# A nanobody against a nuclear transport factor 2 family protein

The target, a nuclear transport factor 2 family protein from Pseudomonadota: MSSLRAFAFVALLALSSGLQPALAAQNDPKDVAAIREVVEAFRTSIIKKDKATFVTLFVSDNPAHVTWQLVDDDARVARLKTFVPEVRRVVRWPENNFLTMIDRITAVGSESIEEVFRDPVIDTDGEIASVNFNYSLLVNGKEEHWGREMWHLVRSDDGWKIISVIWSQRDPVPQ

The starting nanobody: QVQLQESGGGLVQPGGSLRLSCAASGTILSFHVMGWYRQAPGKERELVASILPTKNTNYAESVEGRFTISRDNVKNTLYLQMNSLKPEDTAMYYCRDLTYGSWGQGTQVTVSS

This is the structural model for those sequences.
Amino acid sequence: MSSLRAFAFVALLALSSGLQPALAAQNDPKDVAAIREVVEAFRTSIIKKDKATFVTLFVSDNPAHVTWQLVDDDARVARLKTFVPEVRRVVRWPENNFLTMIDRITAVGSESIEEVFRDPVIDTDGEIASVNFNYSLLVNGKEEHWGREMWHLVRSDDGWKIISVIWSQRDPVPQ
Amino acid sequence: QVQLQESGGGLVQPGGSLRLSCAASGTILSFHVMGWYRQAPGKERELVASILPTKNTNYAESVEGRFTISRDNVKNTLYLQMNSLKPEDTAMYYCRDLTYGSWGQGTQVTVSS
């Protein structure tokens, strides 16, 4: 009679387990390192005026597949409206894309152009990513404008690729 | 460090044409709002034409239909095509980077018979 009571309590422990939501891996070091390589290649291709490398960083060489959008801040818009009344915070036009951006940079061959990235923050689950940072655009070492820049990336068959770049633009702070 | 150098001014008869150029260094004109100003004798400096990075343009009423602002991204150069010139267009013409506020040195345009 004593051997039948011991087996009843083992079966109930399996039913008390709750379902835990699955969590995607966060910031796997291999993924973060690969995304940092894209960030560095973006930065250096602008300095070197290397269009061929720059274009490879994007999901497609078709600019319609890549978001490329600036936003001017309130102070900058207000100042520019005194010269051009139709200035808006967000303007869309065919010539505002990553291909024409790198073409403008390569065309001014003697000017040094650098985007300074400050403390990039990478967030990824290994399939998609964001990169967020404060930036300054330097022309011949002098700040032209500054703001915040935000990227989205996807992991394609050919590696991590940029699908979206947005940024804010602010006038240099007087020294 | 930003340098703007105007050229192409001169003496022209009424109804004539001139093309002003503004060569830039230390900046990339295609990223900026750029403008042409003029200052006639005894007058304040006035904006006559401006161009956005989008290539949208704006003109003073006194020059609209006669003047055309444009930019060559390869040469990093701003232009002002001036047609149907009048004696009233006689002025010192200045290129300005409206984003930085930098000025060129100016080029003289004189319209007289």

The site has two main parts. The nanobody's CDR1 lies against target V108, I113, L137 and V139, flanked by E111 and E144. CDR2 meets a helix and loop carrying target L80, F83, V84, P85 and V87, and reaches V91 and W93. CDR3 touches both sides.

Every structure and every effect on binding here comes from a prediction model, and nothing is measured. Numbering is sequential along each chain, not an antibody scheme. Changes are always in the binder.

## Step 1: T27D

T27, in CDR1, grazes target E111 and V139. With T27D applied, binding is predicted to fall. No reliable pose emerges, perhaps because the new carboxylate would sit near acidic E111.

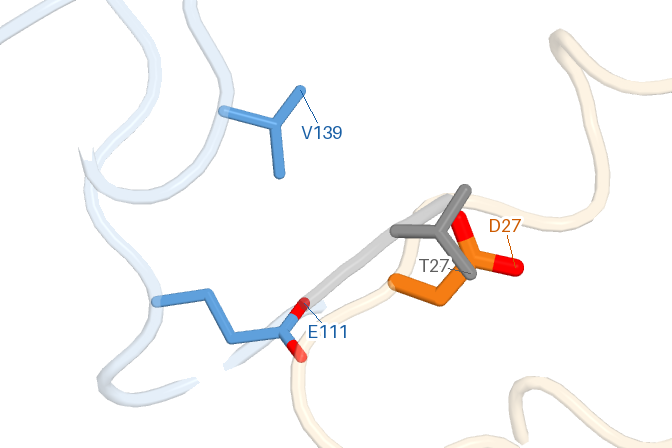
T27D beside target E111 and V139, with the old side chain gray, the new one orange and target residues blue. Dashes in these pictures mark polar contacts in a single prediction; the text counts only contacts that most of the models share.

## Step 2: I28N+S30P

I28 rests against target V108, I113 and V139, while S30 brushes R104. The computed verdict on the pair is reduced binding. The model cannot place this variant with confidence. Asparagine may suit that hydrophobic patch poorly, or proline may distort CDR1.

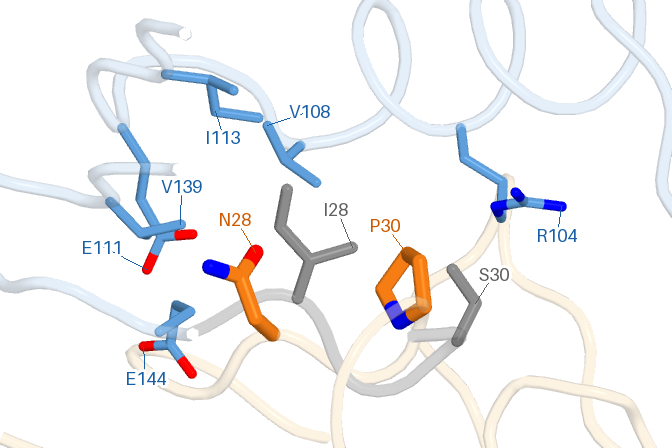
I28N+S30P with target R104, V108, I113 and V139.

## Step 3: L98V

L98, in CDR3, leans on target F83 and hydrogen-bonds through its backbone to R79. Our model estimates that L98V diminishes binding. The pose becomes uncertain, so we can only guess that valine's branching close to the backbone fits badly beside F83.

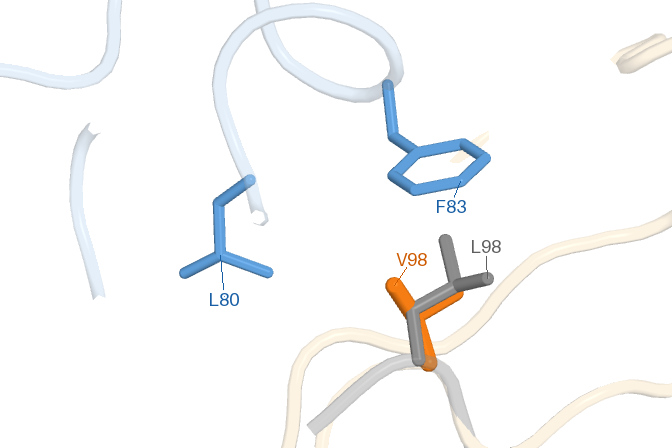
L98V next to target L80 and F83.

## Step 4: L52F+T57N+L98W

In CDR2, L52 contacts target V84 and V87, and T57 skims E86. L98 lies on F83. With all three applied, expected binding drops. There is no dependable pose. Two larger rings may crowd this surface, though the changes cannot be separated.

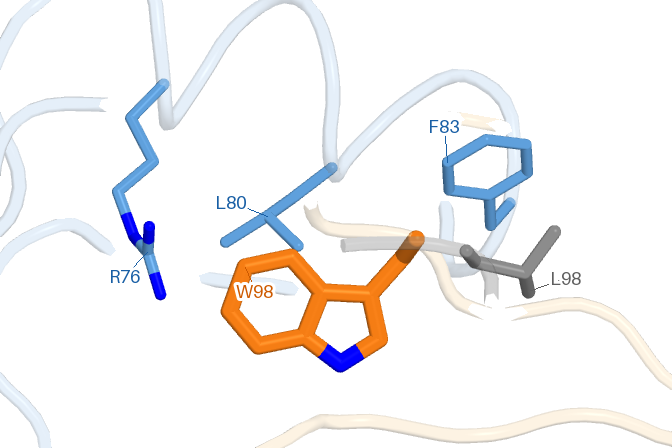
L98W near target R76, L80 and F83.

## Step 5: N56E

N56, in CDR2, makes only faint contact with target E86. The predicted verdict is improved binding, and this variant becomes the running best.

E56 lightly touches target V84, E86, V87, R88 and V91. Elsewhere, binder Y100 gains contact with K142 and shifts a hydrogen bond from the backbone of E144 to its side chain. Nearby R88 may favor an acid, but such light contacts do not really explain the gain.

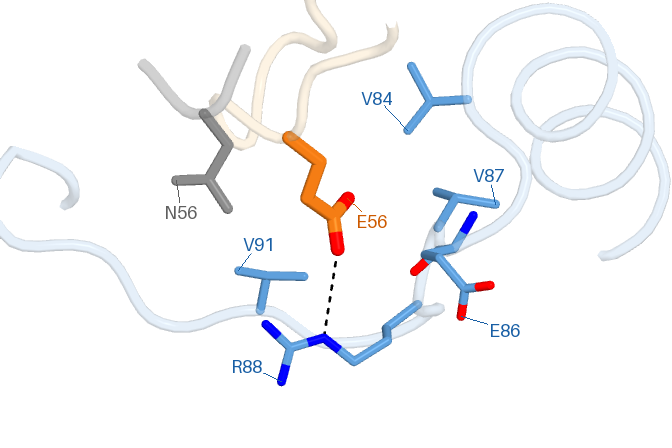
N56E among target V84, E86, V87, R88 and V91.

## Step 6: H32R+T54S+Y100D

H32 hydrogen-bonds to target E144, and T54 sits against V91 and W93. Y100 lies along K142 and E144, hydrogen-bonding to E144 and the backbone of E143. Our model estimates that the trio boosts binding greatly, and all three carry forward.

R32 packs against E144 and forms a salt bridge with it. S54 keeps W93, while D100 only grazes K142. Binder G26 gains a backbone hydrogen bond to target N140, and I28 and K55 pick up E111 and E95, respectively. The charge pair at E144 is an attractive explanation, but no change is tested alone.

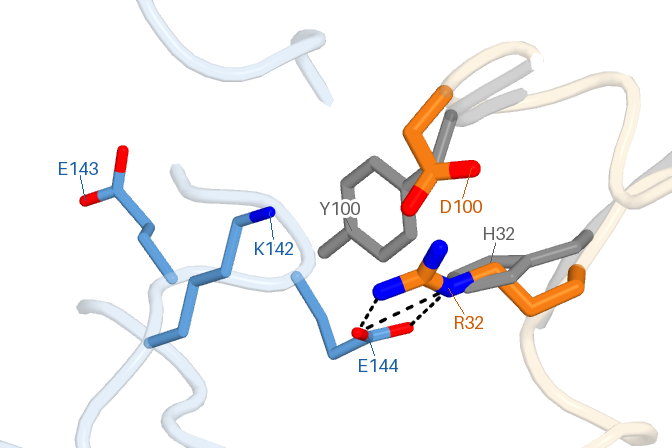
Y100D and H32R beside target K142, E143 and E144.

## Step 7: L52M

L52 now nestles against target L80, V84 and V87. With L52M applied, binding is predicted to weaken.

Methionine reaches the same three residues, and binder D100 gains a salt bridge to K142. However, CDR1 loses contacts with target N140, E111 and V139. Leucine's shape may seat the whole nanobody better than a flexible, unbranched chain does.

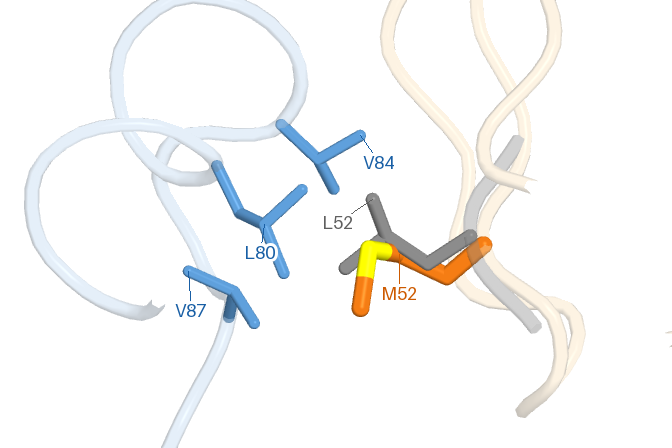
L52M against target L80, V84 and V87.

## Step 8: F31D+N58D

F31 covers target L137, V139 and E144, and N58 rests on V84 and P85. The computed verdict is sharply reduced binding. No trustworthy pose remains. Both changes put a charge against nonpolar surface, and D31 would also face acidic E144, so either could be costly.

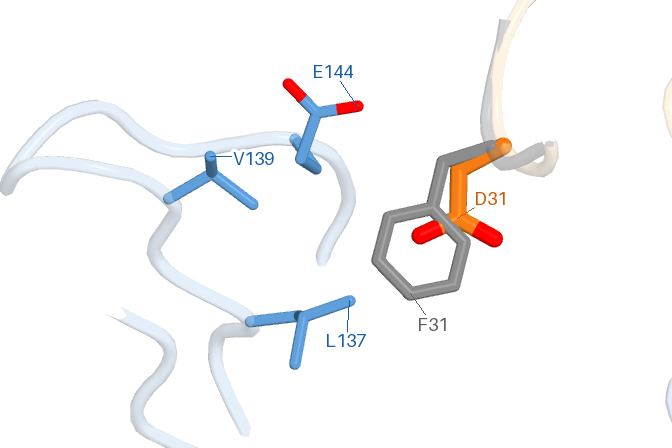
F31D, laid onto the earlier design's pose, with target L137, V139 and E144.

## Step 9: R32G+T99W

R32 holds the salt bridge to target E144, while T99 just reaches R79. Our model estimates that the pair diminishes binding severely. It finds no convincing pose. Glycine cannot supply the charge pair, and tryptophan may be too bulky, but their shares of the loss are unknown.

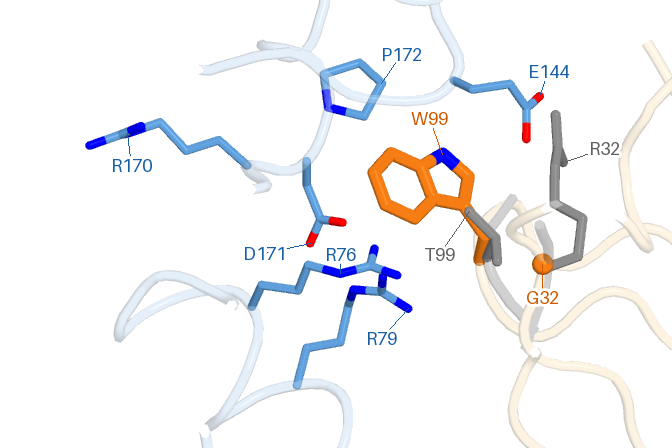
T99W and R32G, laid onto the earlier design's pose, near target R76, R79, E144 and P172.

## Step 10: S50G+L52I

S50 touches target F83 and hydrogen-bonds to its backbone, and L52 contacts L80, V84 and V87. With both changes applied, expected binding falls steeply.

G50 merely brushes V84, and I52 loses L80. Binder N58 picks up a hydrogen bond to the F83 backbone, apparently without compensating. The serine hydroxyl, leucine's reach, or both probably matter.

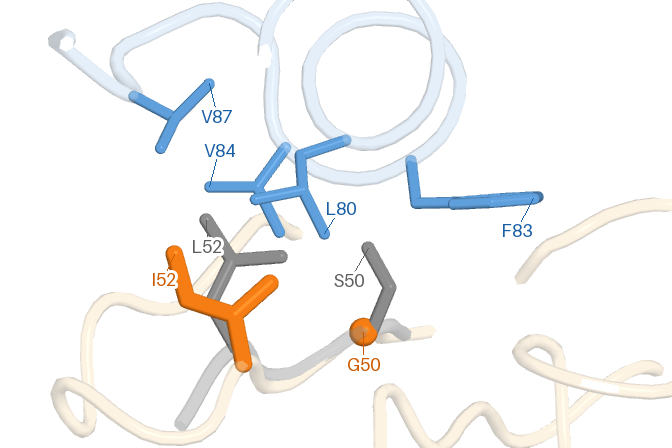
L52I and S50G with target L80, F83, V84 and V87.

## Step 11: S30R+K55A+L98A

S30 lies against target R104, K55 forms a salt bridge with E95, and L98 contacts F83. The predicted verdict is much reduced binding.

The pose shifts. R30 pairs with target E111 and touches R104 and A107, but comes close to the like charge of K49. A55 has no steady contact, while A98 still meets F83. Binder G26 loses both backbone hydrogen bonds and I28 leaves V108, suggesting that the new salt bridge does not repay the displacement of CDR1.

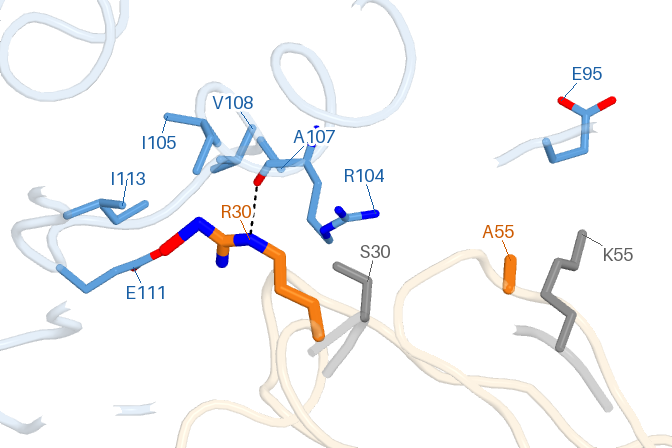
S30R+K55A with target E95, R104, A107 and E111.

## Step 12: I28V+P53S+N58Y

I28 contacts target V108, E111, I113 and V139. P53 grazes R76 and W93, and N58 sits on V84 and P85. Our model estimates that this combination lowers binding.

V28 loses V139, S53 only skims R104, and Y58 keeps the same neighbors. Binder V33 also comes off F83. These modest differences do not single out a cause.

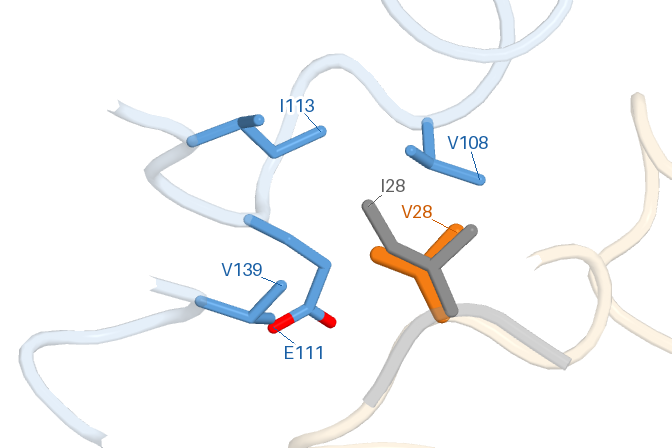
I28V against target V108, E111, I113 and V139.

## Step 13: K55G+T57I

K55 is paired with target E95, and T57 lightly touches V84. With these changes applied, binding is predicted to improve, giving a new running best.

G55 makes no steady contact, and I57 still only grazes V84. Framework L47 gains contact with target F83. The E95 salt bridge thus seems dispensable. Glycine might relax the CDR2 turn, but the contacts do not settle which change helps.

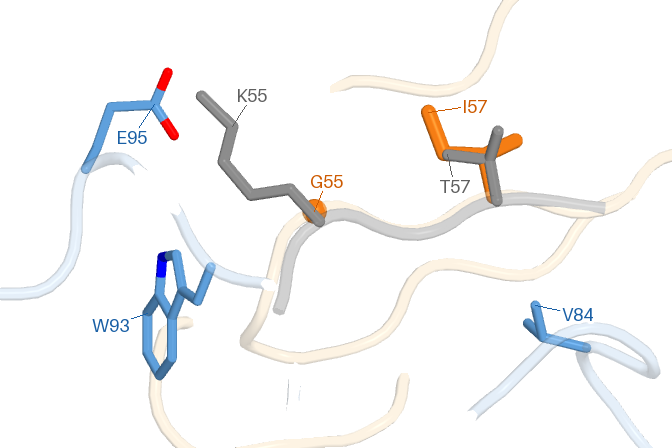
K55G+T57I near target V84, W93 and E95.

## Step 14: I28K

I28 still sits among target V108, E111, I113 and V139. The computed verdict on I28K is a large loss of binding.

Lysine touches all four but forms no salt bridge with E111. Across the interface, binder S50 loses its hydrogen bond to F83, and N58 leaves P85. Placing an unpaired charge in a mostly hydrophobic patch is the likely cost.

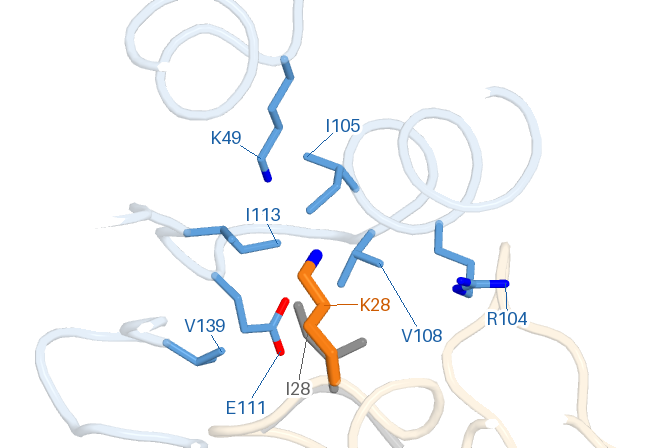
I28K with target V108, E111, I113 and V139, and nearby K49 and R104.

## Step 15: I28V+P53S+N58F

I28 occupies the same patch, P53 now rests on target W93, and N58 contacts V84 and P85. Our model estimates that these changes diminish binding.

The pose moves. V28 loses I113, S53 hydrogen-bonds through its backbone to R104, and F58 trades P85 for E86. Binder L47 and S50 give up their links to F83. Losing proline's rigidity or adding a ring at 58 may unseat CDR2.

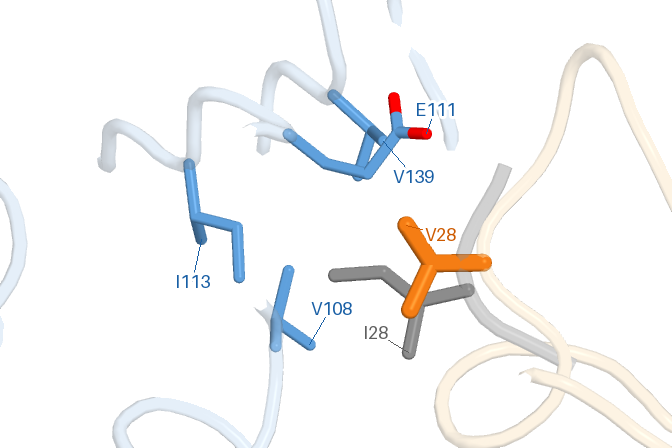
I28V beside target V108, E111, I113 and V139.

## Step 16: I28V

This time I28, packed against target V108, E111, I113 and V139, changes alone. With I28V applied, predicted binding is about the same, and the running best stays.

Valine loses I113, and binder G26 drops its bond to N140, at little apparent cost. This points to P53S, the aromatic residue at 58, or both as the trouble in step 15, and probably in step 12.

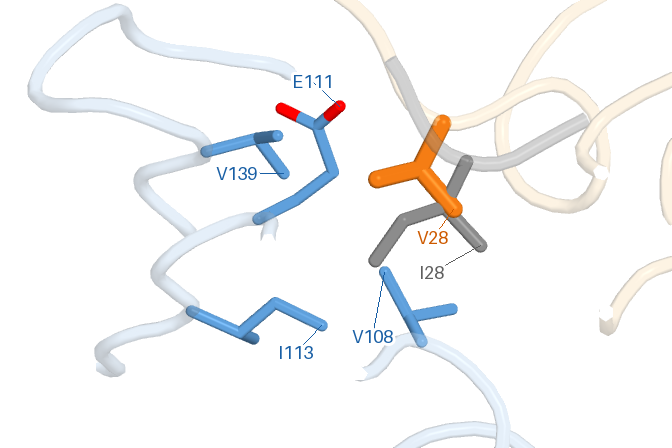
I28V alone, with target V108, E111, I113 and V139.

## What this target wants

The best design comes from step 13 and carries H32R+T54S+K55G+N56E+T57I+Y100D: QVQLQESGGGLVQPGGSLRLSCAASGTILSFRVMGWYRQAPGKERELVASILPSGEINYAESVEGRFTISRDNVKNTLYLQMNSLKPEDTAMYYCRDLTDGSWGQGTQVTVSS

Its predicted binding is far better than the start's, and the modelled interface is confident.

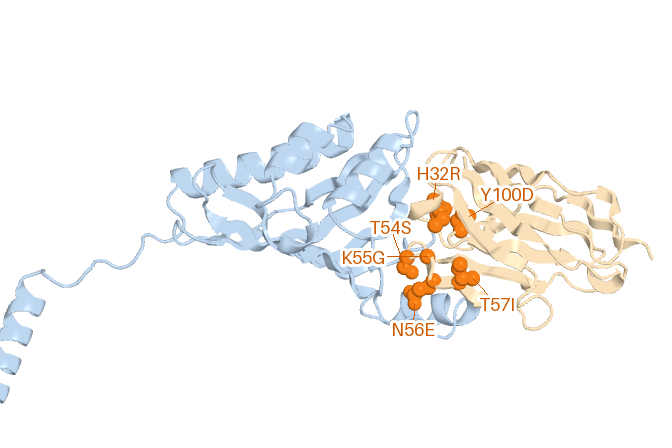
The whole final complex, target pale blue and binder pale orange, with side chains that differ from the start as orange spheres.

The predictions favor two hydrophobic footholds edged by polar contacts. In CDR1, they prefer isoleucine or valine at 28 against target V108 and V139, with F31 over L137 and V139. Beside these, binder R32 pairs with target E144, and the G26 backbone bonds to E111 and N140.

At the second foothold, binder V33, L47 and L98 gather around target F83, while S50 bonds to its backbone. Leucine is the preferred residue tried at 52, against V84 and V87. Binder P53 and S54 meet target W93, N58 rests on V84 and P85, and E56 ends up in a salt bridge with R92. Support for 31, 32, 50, 53, 54 and 58 rests on combined changes, so it is less certain.

The predictions argue against aspartate at 27, lysine at 28, methionine at 52 and valine at 98. More tentatively, they disfavor acids at 31 and 58, and added aromatic bulk at 52, 58, 98 or 99. They also give little reason to chase an extra salt bridge if it unsettles either foothold.